The binder in these problems covers a mostly helical surface, part greasy and part charged, on a ribbon-helix-helix domain-containing protein from Microbulbifer. It is a 94-residue minibinder that meets the target with its first and third helices. Nothing here was measured: all structures and effects on binding come from computation.

Target: MASVIIDGKNADSTRVSISLDEFLWKLVSADFESEADARSWVRQYISTLHTTKGLTAIVRDHCLHRIVKPSLIRRVQGLEAQMDIEEA

Starting binder: NEEEEDEEVKRFVKLLIPALELYIRVYEANKEKFPEFREELDKIVKELRKIIKEMKENPNDIAKLQELESKGLKRLLELVMLFKKNAKLIAKSQ

Predicted starting complex, target first:
Amino acid sequence: MASVIIDGKNADSTRVSISLDEFLWKLVSADFESEADARSWVRQYISTLHTTKGLTAIVRDHCLHRIVKPSLIRRVQGLEAQMDIEEA
Amino acid sequence: NEEEEDEEVKRFVKLLIPALELYIRVYEANKEKFPEFREELDKIVKELRKIIKEMKENPNDIAKLQELESKGLKRLLELVMLFKKNAKLIAKSQ
Repeated sequence: MASVIIDGKNADSTRVSISLDEFLWKLVSADFESEADARSWVRQYISTLHTTKGLTAIVRDHCLHRIVKPSLIRRVQGLEAQMDIEEA
Repeated sequence: NEEEEDEEVKRFVKLLIPALELYIRVYEANKEKFPEFREELDKIVKELRKIIKEMKENPNDIAKLQELESKGLKRLLELVMLFKKNAKLIAKSQ
């Protein structure tokens, strides 16, 4: 079982390191043009956080929310497809 | 500490379950669009449903939830990669 390590700086300029499950990382990366773009996206998010404790869990949640879109959930339920089109 | 880490595992699994269920629904609602990979996708979905059931039945078994989390993410990745491969095939046939 492999992990991906991402180094960055939090909002207080503290050097931090987080560890993500390889499969979660690959899922997030598939939504970007390159792995480098995905890595920059994670680092940007880390830079907004004022904590070092529990950081991996916070980033993991953020990644999960990235790969699940609320509008897709509503579309699967059959209620929101036309509303999403009209509002876009 | 260990109790905080255990609660984080439980919380993540609670978020992962509806994500897996969403992707299963997307496949099921659009099954006719995946003829080339239907047998493989059906197999992955069956395994995902089993994983979701075990997560719901074992909400406090941290070691089990961590194992199920990794298996679920792996199967979801396989599903997503087949969705992308299918999209490429459709684009080429147009």

Every swap is in the binder. Each variant is made from, and compared with, the best design so far, called the incumbent.

Problem. What does Glu69Lys, a charge reversal in helix 3, do?

Solution. Predicted affinity is essentially unchanged, and the incumbent stays. Glu69 only grazes the target's Arg60, and lysine finds no lasting partner, so this charge appears to matter little.

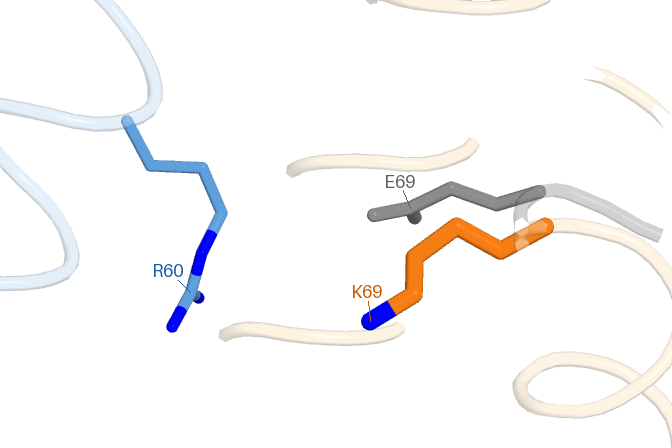
Glu69Lys near the target's Arg60, with the old side chain gray, the new one orange and target residues blue. These views use one predicted model apiece and draw its polar contacts as dashes; the text follows the consensus of the predictions, so the two can differ.

Problem. How does Phe12Tyr/Leu73Gln/Leu77Met fare?

Solution. It is a far poorer predicted binder, with no reliable placement on the target. In the incumbent, Phe12 rests on the target's Arg60 and Leu64, Leu73 on its Asp21 and Leu24, and Leu77 on its Phe23, Lys26 and Leu27. Tyrosine and glutamine bring polar groups to largely greasy contacts, which may be costly, but no swap can be singled out.

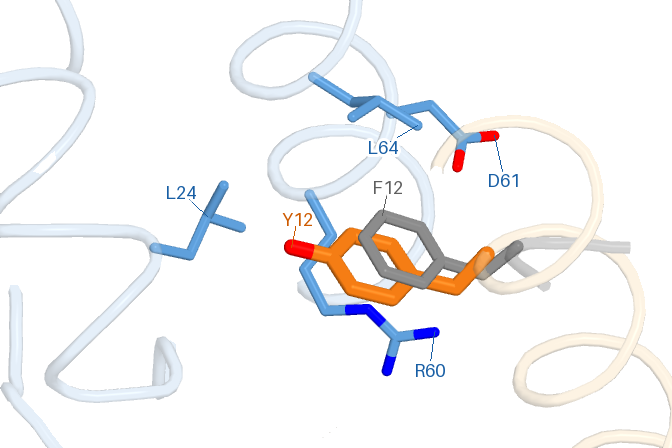
Phe12Tyr laid onto the incumbent's pose, beside the target's Leu24, Arg60, Asp61 and Leu64.

Problem. What follows from Tyr23Glu/Arg25Met/Leu77Met?

Solution. Predicted affinity falls steeply, and the binding mode becomes uncertain. The binder's Tyr23 hydrogen-bonds to the backbone of the target's Ile67, a link the shorter, charged glutamate probably cannot keep. Arg25 has no steady partner on the target. Leu77Met recurs, again in company, so its share is unknown.

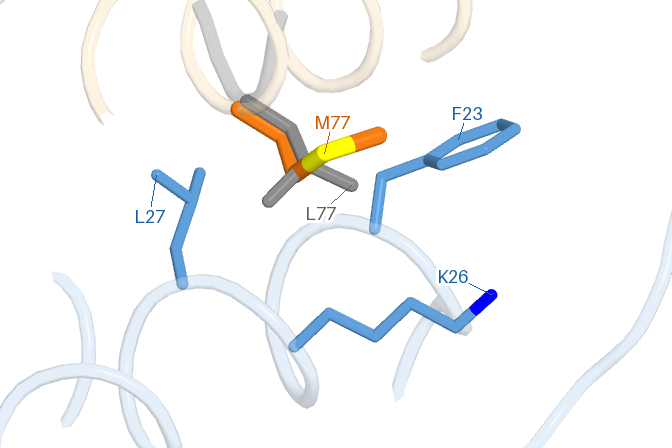
Leu77Met laid onto the incumbent's pose, with the target's Phe23, Lys26 and Leu27.

Problem. What is the effect of Glu8Arg/Phe12Tyr/Leu22Met, all in helix 1?

Solution. These swaps are predicted to destabilize the complex severely, leaving no dependable pose. Glu8 lies against the target's Ala57 and Leu22 against its Ile73. An arginine at 8 might be repelled by the target's nearby Arg60, and the hydroxyl on Tyr12 is again a suspect, though neither is tested alone.

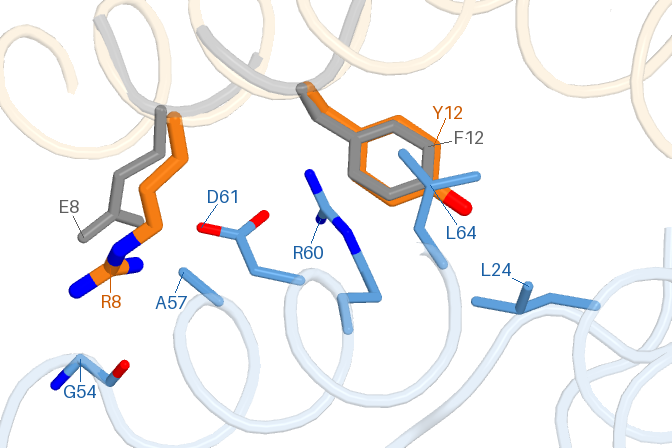
Glu8Arg and Phe12Tyr laid onto the incumbent's pose, near the target's Ala57, Arg60, Asp61 and Leu64.

Problem. What happens with Ala19Asp in helix 1?

Solution. This one swap is predicted to weaken binding drastically, and the variant has no trustworthy pose. Ala19 sits against the target's Val68. Aspartate would probably have to shed water there with no opposite charge to compensate, and it also favors a helix less than alanine does.

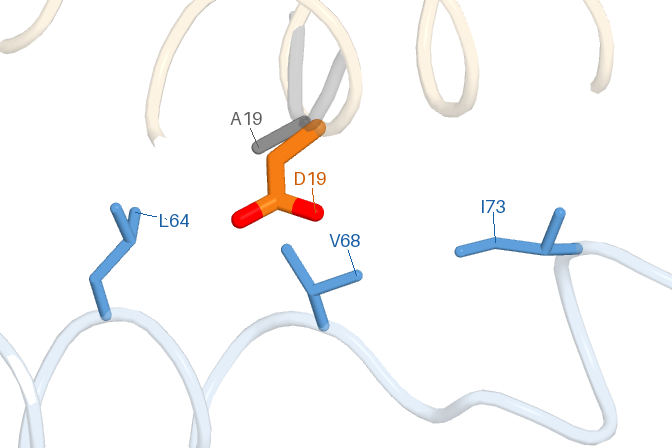
Ala19Asp laid onto the incumbent's pose, facing the target's Leu64, Val68 and Ile73.

Problem. How does helix 3 respond to Leu76Tyr/Leu77Ala/Lys84Arg?

Solution. The variant is predicted to bind much more weakly and cannot be placed with confidence. Both leucines touch the target's Leu27, and Lys84 hydrogen-bonds to the backbone of its Ala30. Enlarging one leucine while trimming its neighbor could leave crowding beside a cavity, though the arginine may also contribute.

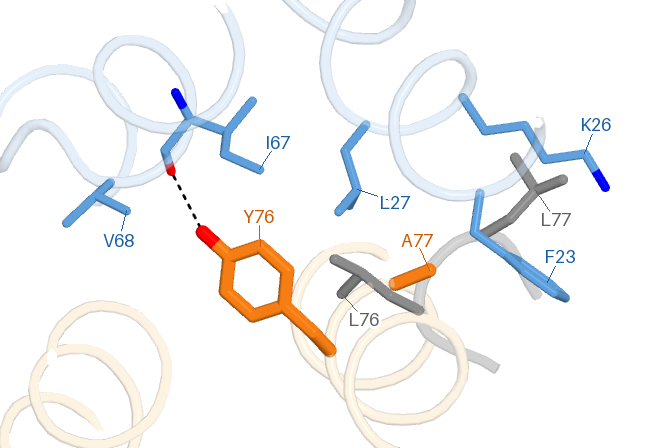
Leu76Tyr and Leu77Ala, with the target's Phe23, Lys26, Leu27, Ile67 and Val68.

Problem. What comes of Leu22Asp/Ser70Phe/Lys74Phe?

Solution. Predicted affinity falls sharply, with no credible pose. Ser70 and Lys74 touch the target's Met1 and Phe23 respectively, plausible partners for aromatic rings. But Leu22Asp puts a charge where leucine meets the target's Ile73, which could mask any benefit from the rings.

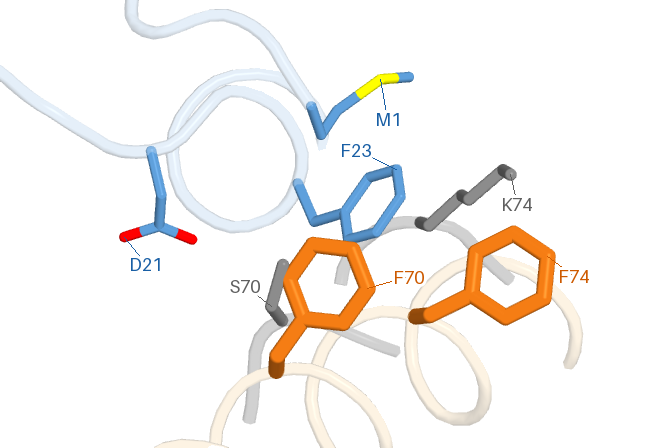
Ser70Phe and Lys74Phe beside the target's Met1, Asp21 and Phe23.

Problem. What does Leu77Tyr do in helix 3?

Solution. Predicted affinity rises, and this variant becomes the incumbent. Tyrosine touches the same target residues as leucine: Phe23, Lys26 and Leu27. The gain therefore probably comes from fit, with a broad ring covering the phenylalanine, the leucine and the lysine's hydrocarbon stem more fully.

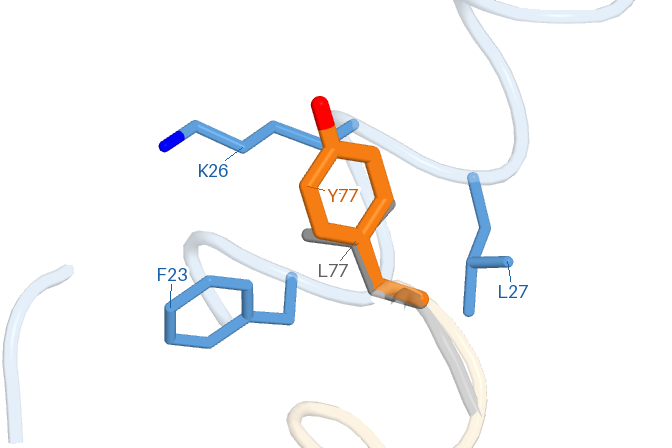
Leu77Tyr against the target's Phe23, Lys26 and Leu27, with the old binder laid onto the new pose.

Problem. How does Leu16Arg in helix 1 compare?

Solution. It is a much poorer predicted binder, and its placement is unresolved. Leu16 nestles against the target's Leu64, as do the binder's Phe12 and Leu15. A long, charged side chain likely disrupts this hydrophobic cluster.

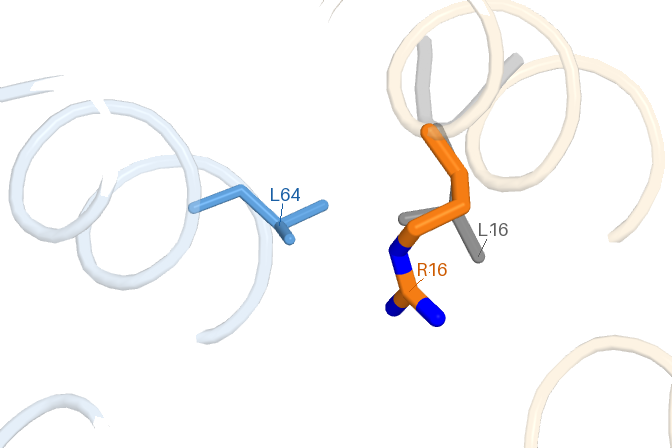
Leu16Arg next to the target's Leu64.

Problem. What is the result of Phe12Leu/Val80Ile?

Solution. The pair is predicted to weaken binding greatly, and no reliable pose emerges. Both swaps stay hydrophobic, so shape is the likely issue. Leucine may cover the target's Arg60 and Leu64 less well than Phe12, or isoleucine may be too large where Val80 meets its Leu27.

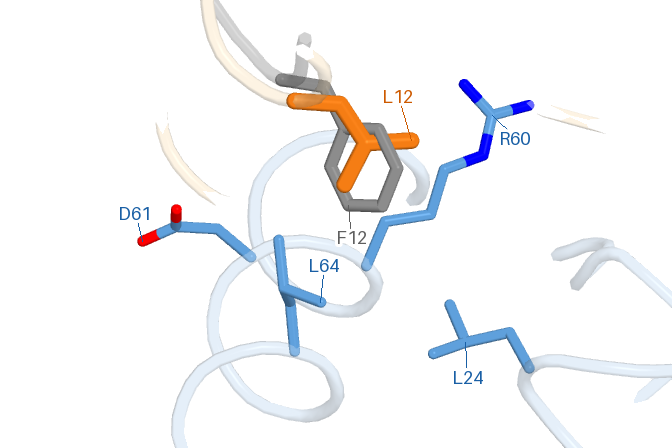
Phe12Leu among the target's Leu24, Arg60, Asp61 and Leu64.

Problem. What does Glu4Met/Arg11Lys do near the start of helix 1?

Solution. Predicted binding holds about level, so the incumbent remains. Glu4's salt bridge with the target's Lys53 gives way to methionine lying against its Ala57 and Arg60. Lys11 preserves the arginine's salt bridge with the target's Asp61. The pose shifts, bringing Phe12 onto the target's Leu24, and the losses and gains seem to cancel.

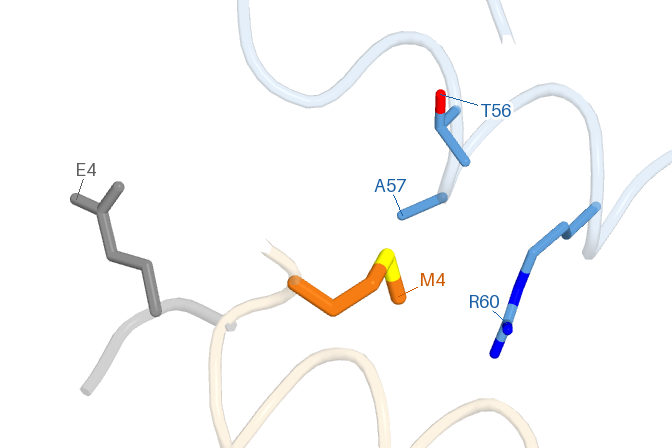
Glu4Met near the target's Thr56, Ala57 and Arg60, with the old binder laid onto the new pose.

Problem. How does Leu22Tyr/Asn30Phe/Met81Gln fare?

Solution. Predicted affinity falls a long way. Tyr22 keeps leucine's contact with the target's Ile73 and adds its Val68, while Phe30 reaches its Gln77 and Leu79, where asparagine had no steady partner. Gln81 gives up methionine's faint touch on the target's Ala30, and Lys84 loses its hydrogen bond to that residue's backbone. These contacts do not readily explain so large a drop.

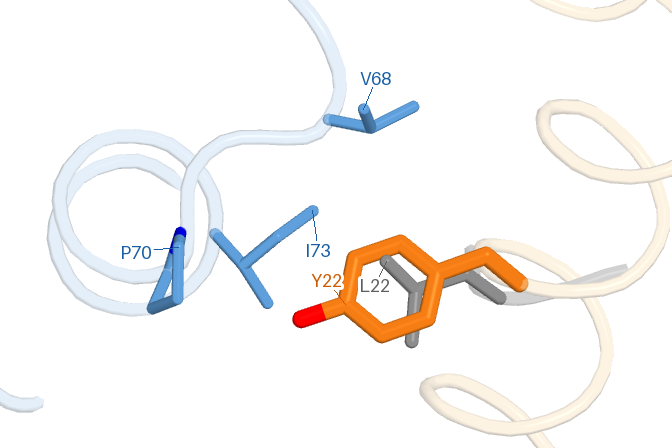
Leu22Tyr with the target's Val68, Pro70 and Ile73.

Problem. What follows from Ala19Phe/Lys84Leu?

Solution. The variant is predicted to bind more weakly. Ala19 only brushes the target's Leu64 and Val68 in the incumbent, whereas phenylalanine presses on both and on its His65. Leu84 trades the hydrogen bond to the target's Ala30 for contact with its Val76. The pose shifts, and the target's Arg60 gains a salt bridge with Glu8 but also comes close to the like-charged Arg11. The large ring may be pushing helix 1 out of place, though either swap could be responsible.

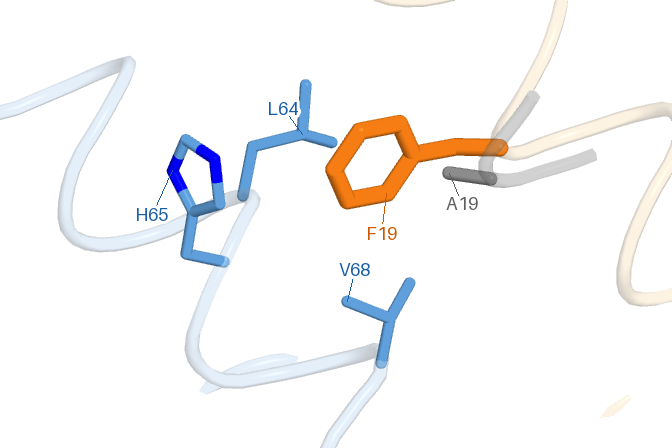
Ala19Phe against the target's Leu64, His65 and Val68.

Problem. What is the effect of Lys74Glu/Tyr77Phe/Ala87Ile in helix 3?

Solution. Together they are predicted to destabilize the complex badly. Glu74 still touches the target's Phe23, and Phe77 keeps all of tyrosine's partners. Ile87 meets the target's Gly78, where alanine skimmed its Met83. The charge reversal or the missing hydroxyl could matter, but the contacts leave the cause open.

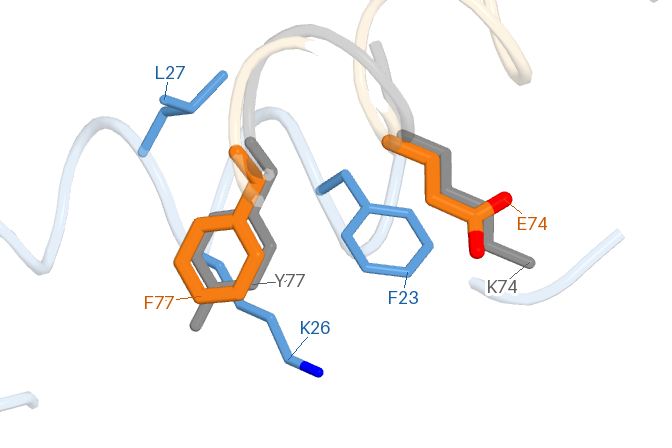
Lys74Glu and Tyr77Phe beside the target's Phe23, Lys26 and Leu27.

Problem. What happens with Ser70His/Lys84Tyr in helix 3?

Solution. This is a better predicted binder, and it takes over as the incumbent. Ser70 makes only glancing contact with the target's Met1 and Asp21, while histidine lies against its Met1 and Phe23 and hydrogen-bonds to Asp21. Tyr84 gives up the bond to the target's Ala30 and settles on its Arg75 and Val76 as the pose shifts. Both rings offer a flat face and a polar group, which may suit these mixed surfaces, but the credit cannot be divided.

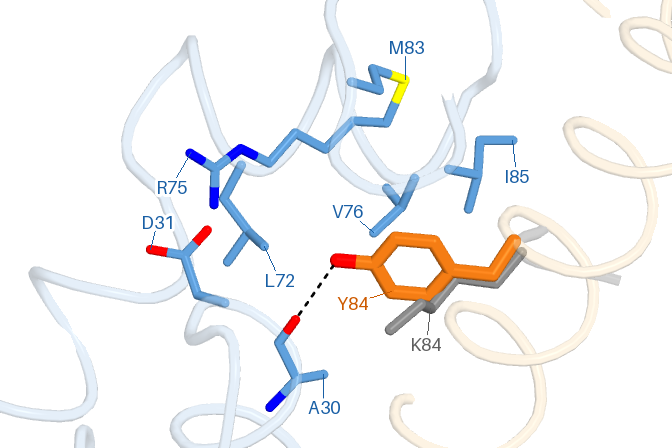
Lys84Tyr near the target's Ala30, Asp31, Leu72, Arg75 and Val76.

Problem. What does Glu32Lys do toward the end of helix 1?

Solution. Predicted affinity hardly moves, and the incumbent is kept. Neither side chain has a lasting contact with the target, which probably explains the indifference to charge.

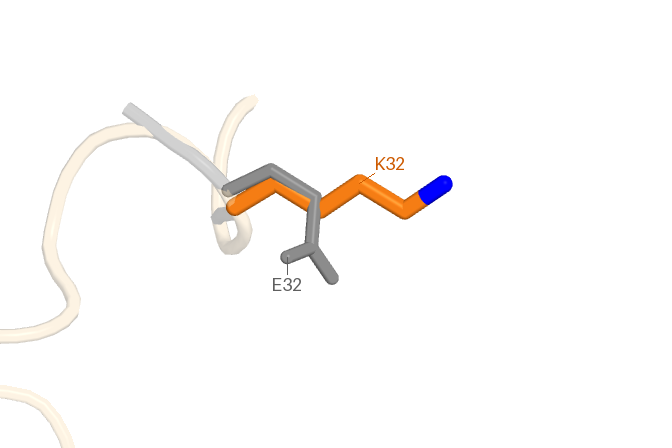
Glu32Lys, with no target residue close enough to be drawn.

Problem. How does Tyr77Ile in helix 3 compare?

Solution. Predicted affinity falls heavily. Isoleucine still touches the target's Phe23, Lys26 and Leu27, and Tyr84 even gains contact with its Ala30. A compact side chain branched close to the backbone presumably covers this patch less well than a ring, consistent with tyrosine's earlier advantage over leucine.

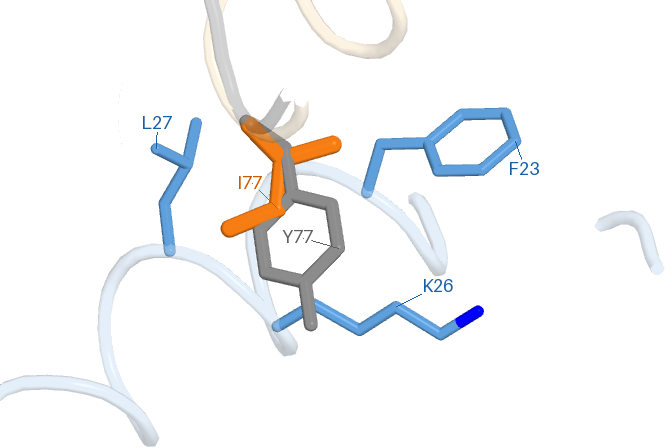
Tyr77Ile against the target's Phe23, Lys26 and Leu27.

Problem. What comes of Glu32Lys/Ala87Ile/Ile90Val?

Solution. The combination is predicted to strengthen binding and becomes the incumbent. Ile87 lies along the target's Arg75, where alanine only grazed its Gly78. Val90 meets the target's Leu79, and Lys32 forms a backbone-to-backbone hydrogen bond with its Gln82, both at positions that lacked steady partners. Elsewhere Tyr84 leaves the target's Arg75, Asn30 reaches its Val76, and Tyr23 gains contact with its Val68 and a hydrogen bond to its Lys69 backbone. Glu32Lys was neutral alone and Ala87Ile appeared in a poorer variant, so the gain may depend on the combination or on Ile90Val.

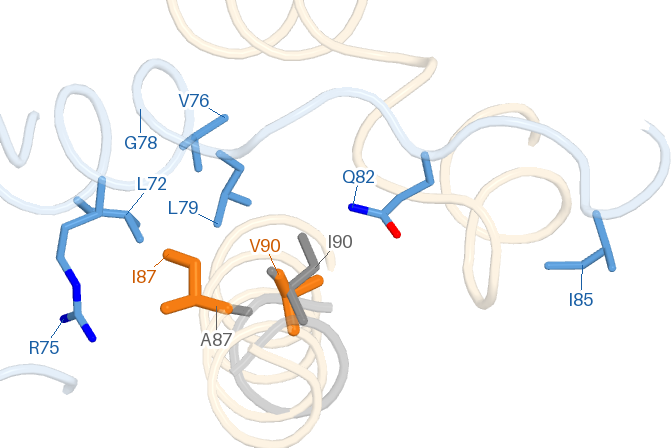
Ala87Ile and Ile90Val near the target's Leu72, Arg75, Val76, Gly78 and Leu79.

That incumbent is the best design overall. It carries Glu32Lys/Ser70His/Leu77Tyr/Lys84Tyr/Ala87Ile/Ile90Val, has a confidently modelled interface, and is predicted to bind far more tightly than the start.

Final binder: NEEEEDEEVKRFVKLLIPALELYIRVYEANKKKFPEFREELDKIVKELRKIIKEMKENPNDIAKLQELEHKGLKRLYELVMLFYKNIKLVAKSQ

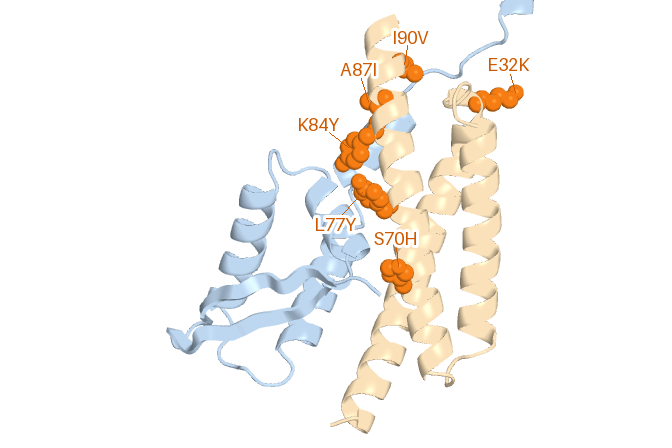
The final complex, with the target pale blue, the binder pale orange and side chains that differ from the start as orange spheres.

On helix 1, the predictions favor a nonpolar face toward the target's Leu64, Val68 and Ile73: Phe12, Leu15, Leu16, a small residue at 19, and Leu22. Tyr23 adds hydrogen bonds to the target's backbone, and either arginine or lysine at 11 pairs with its Asp61.

On helix 3, they favor tyrosine at 77 over the target's Phe23, Lys26 and Leu27, flanked by the hydrophobic Leu73, Leu76 and Val80. His70 supplies a ring and a hydrogen bond near the target's Asp21. Phe83, Tyr84, Ile87 and Val90 extend the cover across its Leu72, Arg75, Val76 and Leu79, although the new residues at 70, 84, 87 and 90 were favored only in combinations.

Charge reversal at 32 or 69 alone makes little predicted difference. The predictions argue most clearly against arginine at 16, aspartate at 19 and isoleucine at 77. More tentatively, since these were only tried alongside other swaps, they discourage replacing Phe12, Leu22 or Tyr23, or putting a bulky ring at 19.